# Substitutions in a nanobody against a RimI-like enzyme

The target was a ribosomal protein S18 acetylase RimI-like enzyme from Alphaproteobacteria.

Target sequence: MPEAITTRRLTRETAGLLENIADEVFDDEISVQRLKAYLESPGHLMILAVCGKQVIGQIAAYVHRHPDQASDVYIDNLGVAPPFQRRGVARRLVDEVLAWGKTLGCDQAWVVTDPENHAARALYEGRGAAAEPIVMFSYKL

Starting nanobody, numbered sequentially along the chain: QVQLVESGGALVQPGGSLRLSCAASGFISDFFVMRWYRQAPGKEREWVAGMYSGSTYSSYEDSVKGRFTISRDDARNTVYLQMNSLKPEDTAVYYCNVQDDGSYWGQGTQVTVSS

Backbone model:
Amino acid sequence: MPEAITTRRLTRETAGLLENIADEVFDDEISVQRLKAYLESPGHLMILAVCGKQVIGQIAAYVHRHPDQASDVYIDNLGVAPPFQRRGVARRLVDEVLAWGKTLGCDQAWVVTDPENHAARALYEGRGAAAEPIVMFSYKL
Amino acid sequence: QVQLVESGGALVQPGGSLRLSCAASGFISDFFVMRWYRQAPGKEREWVAGMYSGSTYSSYEDSVKGRFTISRDDARNTVYLQMNSLKPEDTAVYYCNVQDDGSYWGQGTQVTVSS
């Protein structure tokens, strides 16, 4: 039987799944020190897509709380290993983050991507997102 | 400073079982990963199994899945590798690794599977 793809939230209890990660799911190797800090910070969500005990996809999101506006969800990162692309994994991960935001009372979710990243744009637009042009400024610290 | 001491390596016949132990001393933070690696003669060291402190999930290299089990005894500050259905291909020096902010290695323990 082909192994099913399931999703699991990243917690201290599920962190052991990160010992077996497919290529290109994360941008770099997991640092135990950074992972500890990440798990101790409130307002983060990471959902792992798992096939045969291997992590083959992830989505990372944050809740932004505001004193004068409703909360929102920011989708920070999304990665799916190439052999598992175009199989609905990314769509499922996005849907789970959107559902999480709704349970927290958030009134929107947003994500940014390179204008020329046609695959990401198709994914988000296919899930009902409206695209807006913006300018990103960055500072070196 | 963390020190790791492996034990339990032995000569065993194919199909047999062994339990390796890795005793840790010194300070380890409340969040760390425990791993077993092995190195066969003439080969590079390879990851065998891993688990994070507090996690209910363990991960295994494909060739050992279903045969090996990593576990921990918090009271004894000891990590174990239970090895069942051993094969000649499992012959190697087995190393314990613990990683928190630093990375710590034991000296290794020899496992030989031979008829």
């Amino acid at each position: 039987m082909p192994e099913a793809i399931t999703t699991r939230r990243l917690t201290r209890e599920t962190a052991g799944l990160l010992e077996n990660i497919a290529d290109e799911v994360f941008d770099d190797e997991i640092s135990v020190q950074r992972l500890k800090a990440y798990l101790e910070s409130p307002g983060h969500l990471m959902i792992l897509a798992v096939c045969g005990k291997q992590v083959i996809g992830q989505i990372a999101a944050y809740v932004h709380r505001h004193p004068d506006q409703a909360s929102d969800v920011y989708i920070d990162n999304l990665g799916v290993a190439p052999p598992f692309q175009r199989r609905g994994v990314a769509r499922r991960l996005v849907d789970e983050v959107l559902a999480w935001g709704k349970t927290l009372g958030c009134d929107q979710a947003w994500v940014v991507t390179d204008p020329e990243n046609h695959a990401a744009r198709a994914l988000y637009e296919g899930r009902g997102a409206a695209a807006e042009p913006i300018v990103m400024f960055s500072y070196k610290l | 400073q963390v020190q790791l001491v492996e034990s339990g390596g032995a000569l065993v016949q194919p199909g047999g079982s062994l339990r390796l132990s890795c005793a840790a001393s010194g300070f380890i933070s409340d969040f760390f990963v425990m791993r077993w690696y092995r190195q066969a003669p003439g080969k590079e060291r390879e990851w065998v199994a891993g688990m994070y402190s507090g996690s209910t999930y363990s991960s295994y290299e494909d060739s050992v899945k279903g045969r090996f089990t990593i576990s921990r005894d918090d009271a004894r500050n000891t990590v174990y590798l239970q090895m069942n259905s051993l094969k000649p291909e499992d012959t190697a020096v087995y190393y314990c690794n613990v990683q928190d902010d630093g990375s710590y290695w034991g000296q290794g323990t020899q496992v030989t599977v031979s008829s």

All the structures and changes in binding described here came from computation, not measurement.

## Y52→W and S58→T

We began with Y52→W and S58→T in the binder's CDR2, and the pair was predicted to boost binding. Y52 had rested against the target's A15, G16, E19 and L35. Tryptophan kept those contacts and also reached target V32. T58 grazed target K53, whereas serine had had no steady partner. Elsewhere, binder V33 loosened from target E19, and binder T56 lost a backbone hydrogen bond to target E13.

A broader ring plausibly covered this largely nonpolar patch better, although we could not divide the credit between the substitutions. This became the working design.

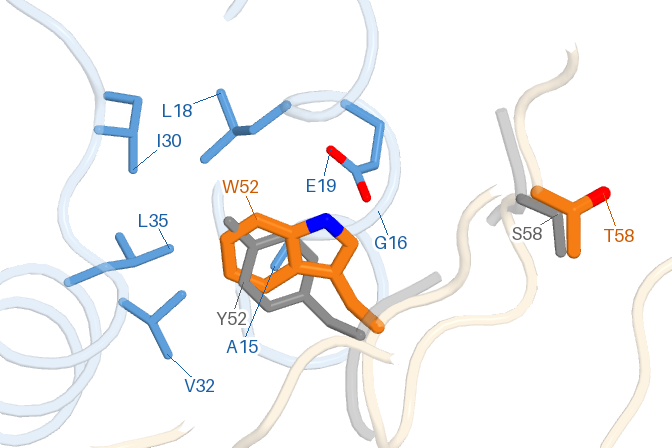
Y52→W and S58→T near target A15, G16, E19, V32 and L35, with old side chains in gray, new ones in orange and target residues in blue. Dashes in these pictures mark polar contacts in a single prediction; the description keeps to bonds found in a majority of the models.

## D30→E, S55→N and Y57→H

Combining D30→E in CDR1 with S55→N and Y57→H in CDR2 was predicted to diminish binding sharply. No reliable complex emerged, so we had only the old contacts to go on. D30 had formed a salt bridge with target R12, and S55 had hydrogen-bonded to the backbone of target E13 and G16. Y57 had bonded to target R8 while lying against T14, G16 and L17. Short polar contacts depend on exact reach, which the longer side chains at 30 and 55 may have upset.

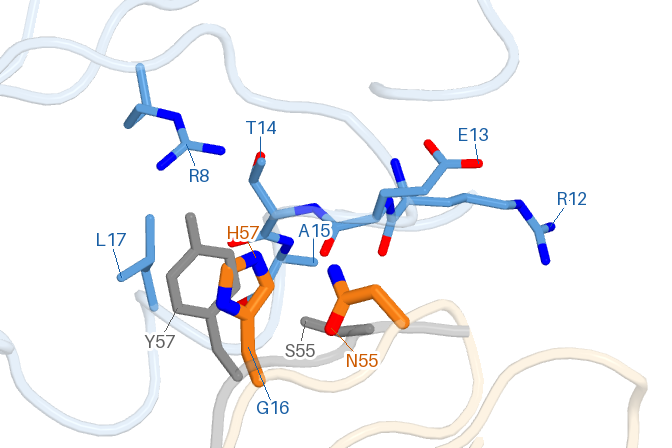
Y57→H and S55→N, overlaid on the earlier pose, near target R8, E13, G16 and L17.

## G54→D, S55→N and T56→V

The next design carried G54→D, S55→N and T56→V, all in CDR2, and it underperformed in silico. Positions 54 and 56 only skimmed the target around R12 and E13, both before and after. The clearer difference was at 55, where asparagine did not reproduce serine's hydrogen bonds to the target backbone. Binder R35 also lost its packing against target E19. The missing bonds may explain the decline, though replacing a glycine can also strain a turn.

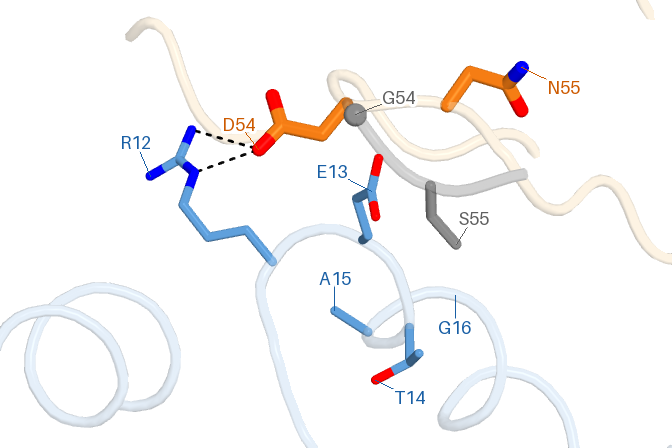
S55→N and G54→D beside target R12, E13 and G16.

## W52→R, Y57→W and D100→G

Together, W52→R, Y57→W and the CDR3 substitution D100→G were predicted to be very damaging. This design could not be placed on the target with confidence. Arginine put a flexible, charged chain where W52 had covered target A15, V32 and L35, which made it a reasonable suspect. But Y57's hydrogen bond to target R8 and D100's light contact with target V32 and Q33 were also at stake.

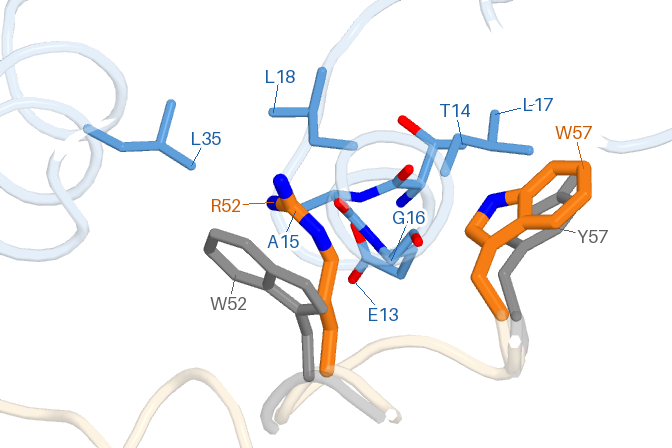
W52→R and Y57→W, superimposed on the earlier pose, near target A15, G16, L17 and L35.

## D30→T, F31→R and Y57→M

With D30→T, F31→R and Y57→M, the binder underperformed badly in silico. Again we had no trustworthy pose. In CDR1, F31 had nestled among target V32, L35 and L39 and the long side chains of R12 and K36. Arginine there would bring positive charge toward two positive residues, just as threonine removed the neighboring salt bridge to target R12. Methionine, meanwhile, gave up the ring and hydroxyl at 57. Any of these could have contributed.

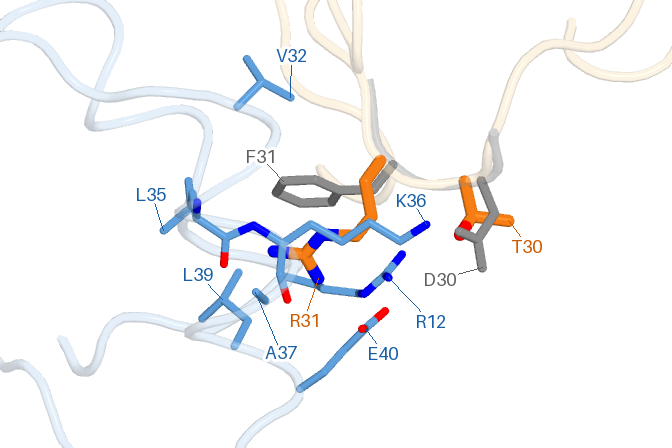
F31→R and D30→T, laid onto the earlier pose, near target R12, V32, L35, K36 and L39.

## S59→Y

A single CDR2 substitution, S59→Y, was predicted to be advantageous. Serine had touched only target E19. Tyrosine lay against target E19, N20 and K53 and hydrogen-bonded to the K53 backbone, while binder T58 gained its own backbone hydrogen bond to K53. Some contacts lapsed, including hydrogen bonds from binder D30 to target R12 and from binder S55 to target E13.

Here the gain belonged to one substitution. The likely reason was that tyrosine offers both a flat packing surface and a hydroxyl at the end of a long reach. We carried it into the working design.

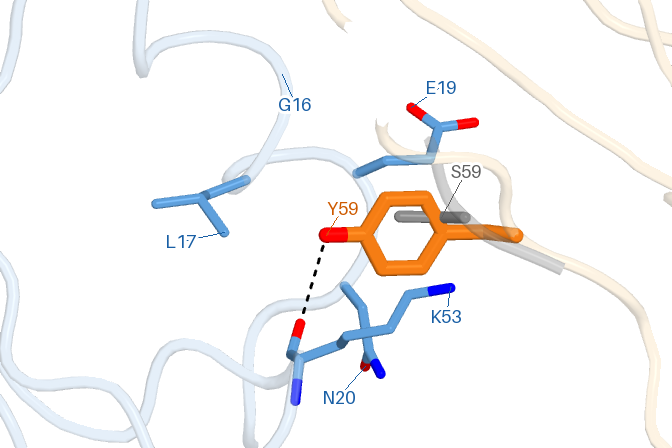
S59→Y beside target E19, N20 and K53.

## S29→A, Y57→F and Y59→L

The combination of S29→A, Y57→F and Y59→L was predicted to be harmful. Alanine lost serine's faint contact with target K36. F57 packed against target R8, T14, G16 and L17 but could not hydrogen-bond to R8. L59 kept tyrosine's packing partners, yet the hydrogen bonds from binder positions 58 and 59 to target K53 both disappeared. Binder D30 traded target R12 for K36 as its salt-bridge partner. Packing alone apparently did not replace the lost polar contacts.

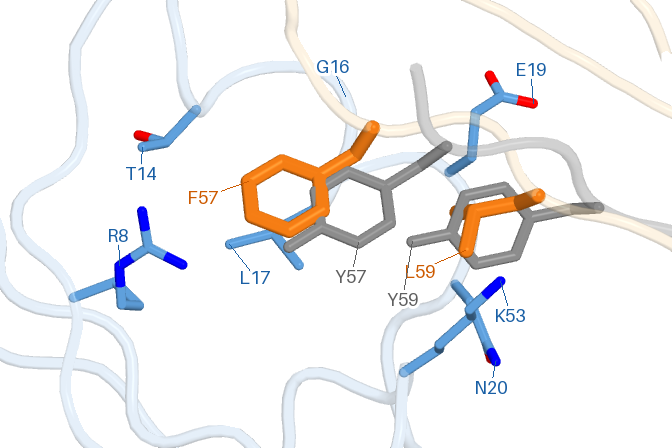
Y59→L and Y57→F near target R8, L17, E19, N20 and K53.

## Y57→N and D100→T

Pairing Y57→N with D100→T was predicted to diminish binding greatly. T100 brushed target V32 and Q33, much as aspartate had. N57, however, made no lasting contact, whereas tyrosine had bonded to target R8 and leaned on L17 and K53. The neighboring binder residues T58 and Y59 also lost their hydrogen bonds to target K53. This suggested that a large ring at 57 helped seat that whole stretch of CDR2.

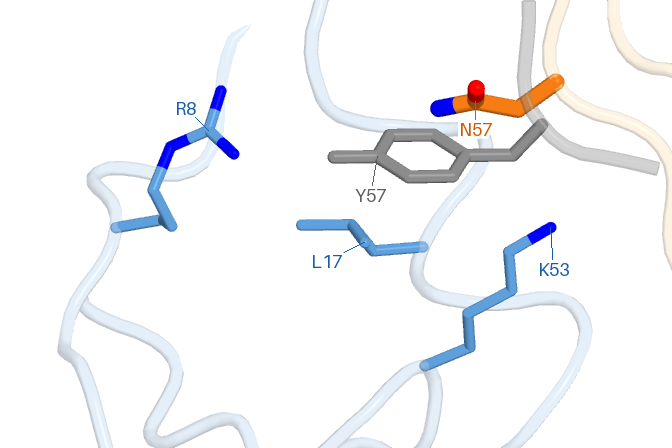
Y57→N near target R8, L17 and K53.

## V33→L, R35→L and Y57→E

The design with V33→L, R35→L and Y57→E underperformed by a wide margin in silico. Its position on the target was left unresolved. Binder V33 had met the target only lightly, but binder R35 had formed a salt bridge with target E19, which leucine cannot do. Glutamate at 57 might have paired with target R8 or K53, but it offered little surface for L17. Losing both the salt bridge and the ring was a plausible cause.

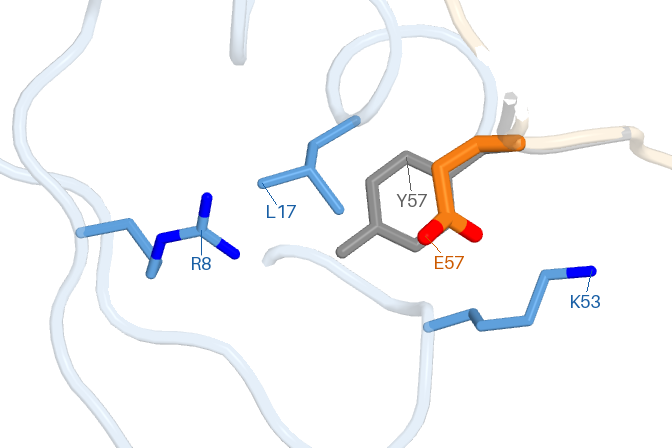
Y57→E, overlaid on the earlier pose, near target R8, L17 and K53.

## S29→T

On its own, S29→T in CDR1 was predicted to be harmless, with no clear benefit. Both side chains just grazed target K36, so the extra methyl group seemed to have little to do. Binder R35 regained packing against target E19, and binder D101 formed a salt bridge with target K36, but these added contacts brought no evident advantage. We kept serine.

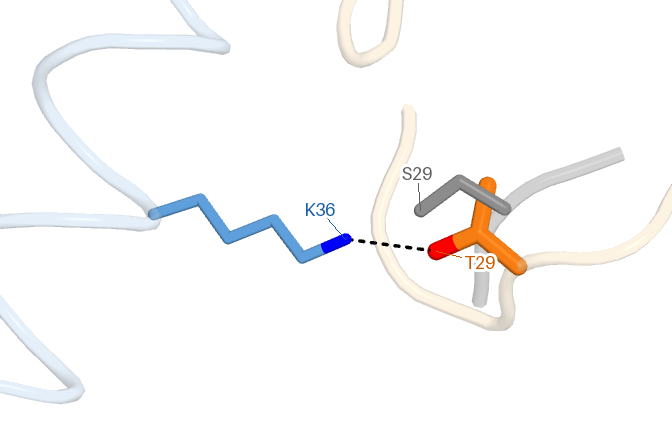
S29→T beside target K36.

## V33→A, Y57→W and D100→S

Next came V33→A, Y57→W and D100→S, one in each CDR, and this design outperformed the working design in silico. A33 retained only a light touch on target V32. W57 packed against target L17 and K53, without tyrosine's hydrogen bond to R8. S100 formed a backbone-to-backbone hydrogen bond with target Q33, which aspartate had merely brushed. Binder R35 also packed against target E19 again.

The smaller residues may have let the loops settle closer, though no substitution was isolated. Evidently the bond to target R8 was dispensable in this setting, and the earlier loss with Y57→W probably owed more to its companions. All three substitutions entered the working design.

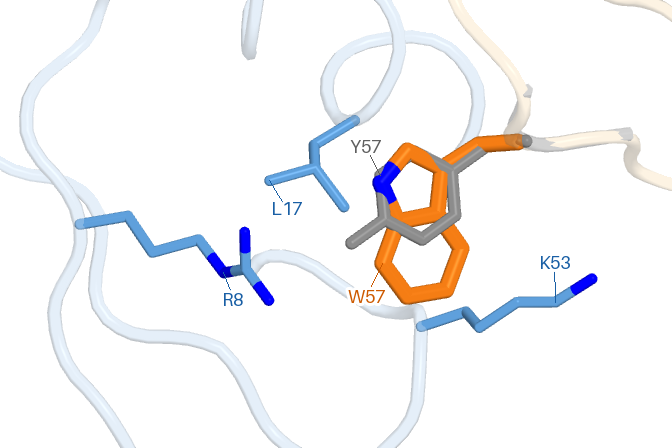
Y57→W near target R8, L17 and K53.

## W52→F and W57→Y

Changing both CDR2 tryptophans, through W52→F and W57→Y, was predicted to be severely damaging. No convincing pose was found. By now W52 was hydrogen-bonding to target E19 as well as covering A15, G16, V32 and L35, and phenylalanine is smaller and has no side-chain donor. Tyrosine at 57 had served in earlier working designs, so suspicion fell more on position 52, although the surroundings had since changed.

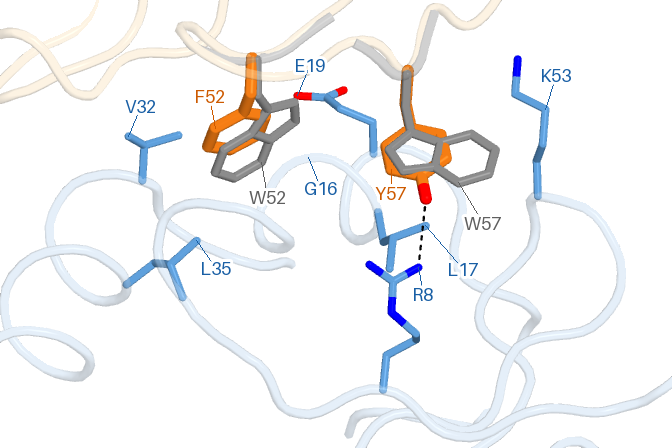
W52→F and W57→Y near target G16, L17, E19, V32, L35 and K53.

## F31→I and Y59→W

Binding was predicted to diminish steeply with F31→I and Y59→W. The complex was too uncertain to show new contacts. Isoleucine is hydrophobic, but its branched shape may not have filled the space that F31 occupied between target R12, A15, V32, L35, K36 and L39. Tryptophan at 59 added bulk and removed the hydroxyl suited to bonding with the target's K53 backbone.

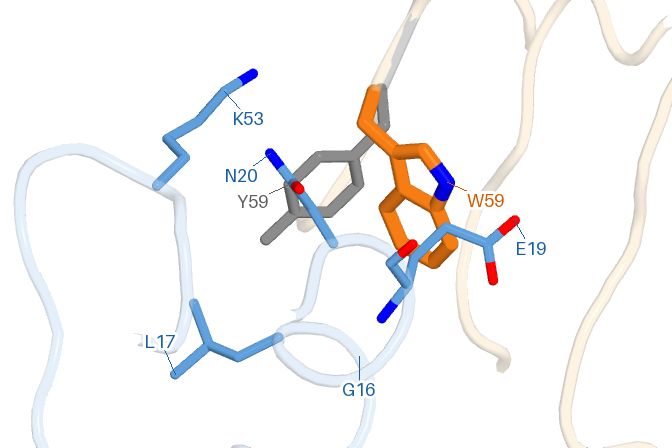
Y59→W, superimposed on the earlier pose, near target E19, N20 and K53.

## G50→A, S100→K and D101→I

G50→A in CDR2, together with S100→K and D101→I in CDR3, was predicted to be very harmful. The binder shifted on the target. A50 pressed against target E19, which glycine had hardly touched, while K100 and I101 made no steady contacts, and the backbone bond to target Q33 was gone. Binder D30 and F31 both lost hold of target R12. New contacts, including a salt bridge from binder E46 to target K53, apparently did not compensate.

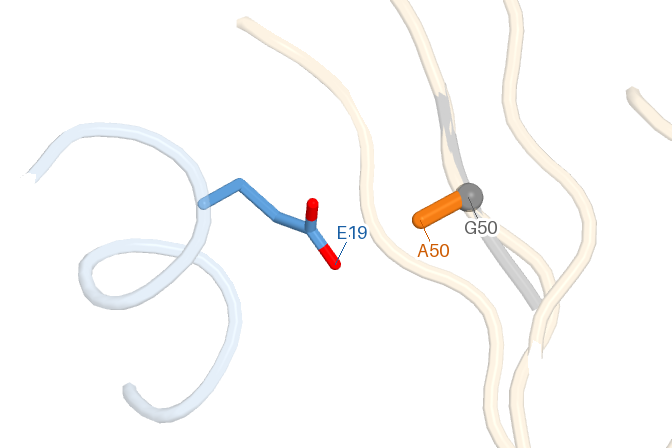
G50→A beside target E19, with the old binder laid onto the new pose.

## G50→P

G50→P alone underperformed in silico. Proline packed against target E19 more fully than glycine had, and binder W47 gained packing there too. However, binder W52 lost its packing on E19, and binder T58 lost its backbone bond to target K53. Proline restricts the backbone and lacks an amide hydrogen, so it may have distorted the base of CDR2.

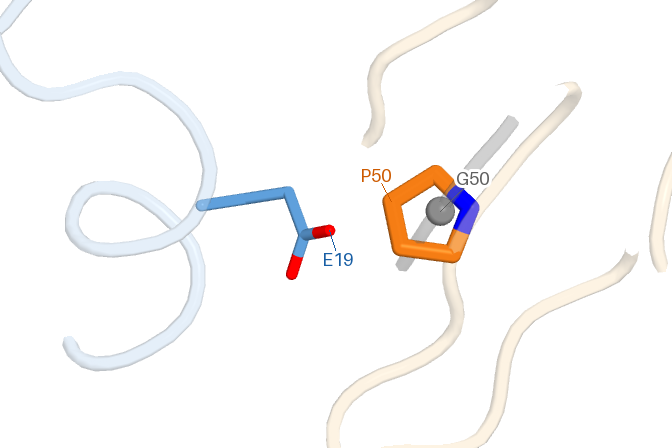
G50→P beside target E19.

## F31→Y, F32→H and Y59→L

A large loss of binding was predicted for F31→Y, F32→H and Y59→L. We obtained no dependable pose. Tyrosine would add a hydroxyl within F31's mostly hydrophobic site, and leucine could not supply Y59's hydrogen bond to target K53. Binder F32 had made only glancing contact with target V32, though it might have supported its own loop. We could not separate these effects.

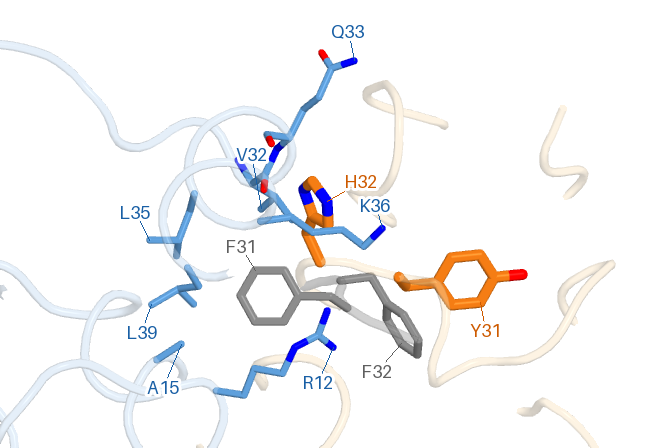
F31→Y and F32→H, laid onto the earlier pose, near target R12, V32, Q33, L35 and L39.

## G50→A

By itself, G50→A was predicted to be tolerated, leaving binding about the same. Alanine packed against target E19, while binder W47 lost its hydrogen bond to that residue and binder W52 lost packing there. It looked like an even exchange, and we kept glycine. The earlier large loss involving G50→A therefore probably arose from the CDR3 substitutions or from the combination.

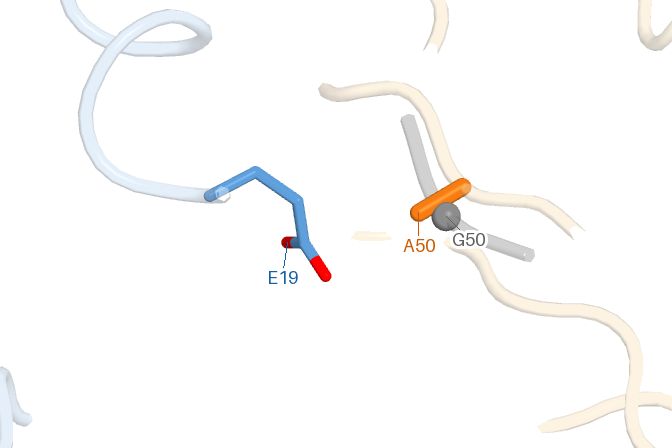
G50→A next to target E19.

## What this target wants from a binder

The best design overall carried V33→A, Y52→W, Y57→W, S58→T, S59→Y and D100→S. It far outperformed the starting nanobody in silico, although confidence in its predicted interface was only moderate.

Final sequence: QVQLVESGGALVQPGGSLRLSCAASGFISDFFAMRWYRQAPGKEREWVAGMWSGSTWTYYEDSVKGRFTISRDDARNTVYLQMNSLKPEDTAVYYCNVQSDGSYWGQGTQVTVSS

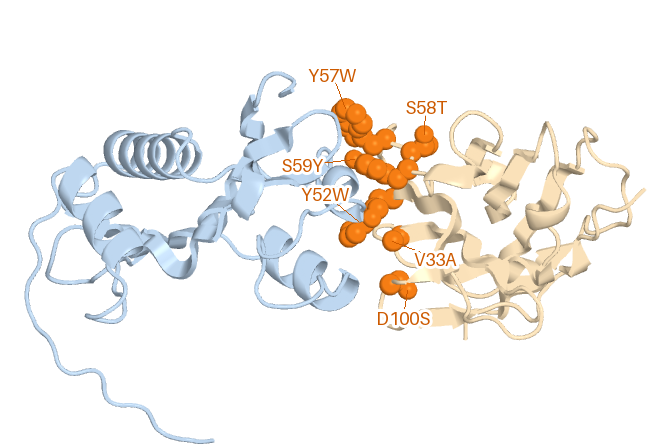
The final complex, with the target in pale blue, the binder in pale orange and side chains that differ from the start as orange spheres.

The predictions favored an interface built on aromatic binder residues. Phenylalanine at 31 and tryptophan at 52 covered the target's hydrophobic surface around A15, V32 and L35. A large ring at 57, tryptophan in the best design, lay on target L17 and K53. Tyrosine at 59 combined packing with a hydrogen bond to the target's K53 backbone, and it was the only gain traced to a single substitution.

Around these rings, the predictions favored keeping polar partners. Binder D30 paired with target R12, while binder R35, W52 and the framework residue W47 all engaged target E19. The backbones of binder T58 and S100 bonded to target K53 and Q33, respectively, and binder Q99 rested on target V32. Glycine or alanine suited position 50, and serine or threonine suited 29.

The predictions argued against proline at 50. They also disfavored designs that replaced the key rings with charged or smaller side chains, altered F31 or Y59, put asparagine at 55, removed the R35 salt bridge, or placed lysine and isoleucine at 100 and 101. Those substitutions came in groups, so each warning is tentative for any one position.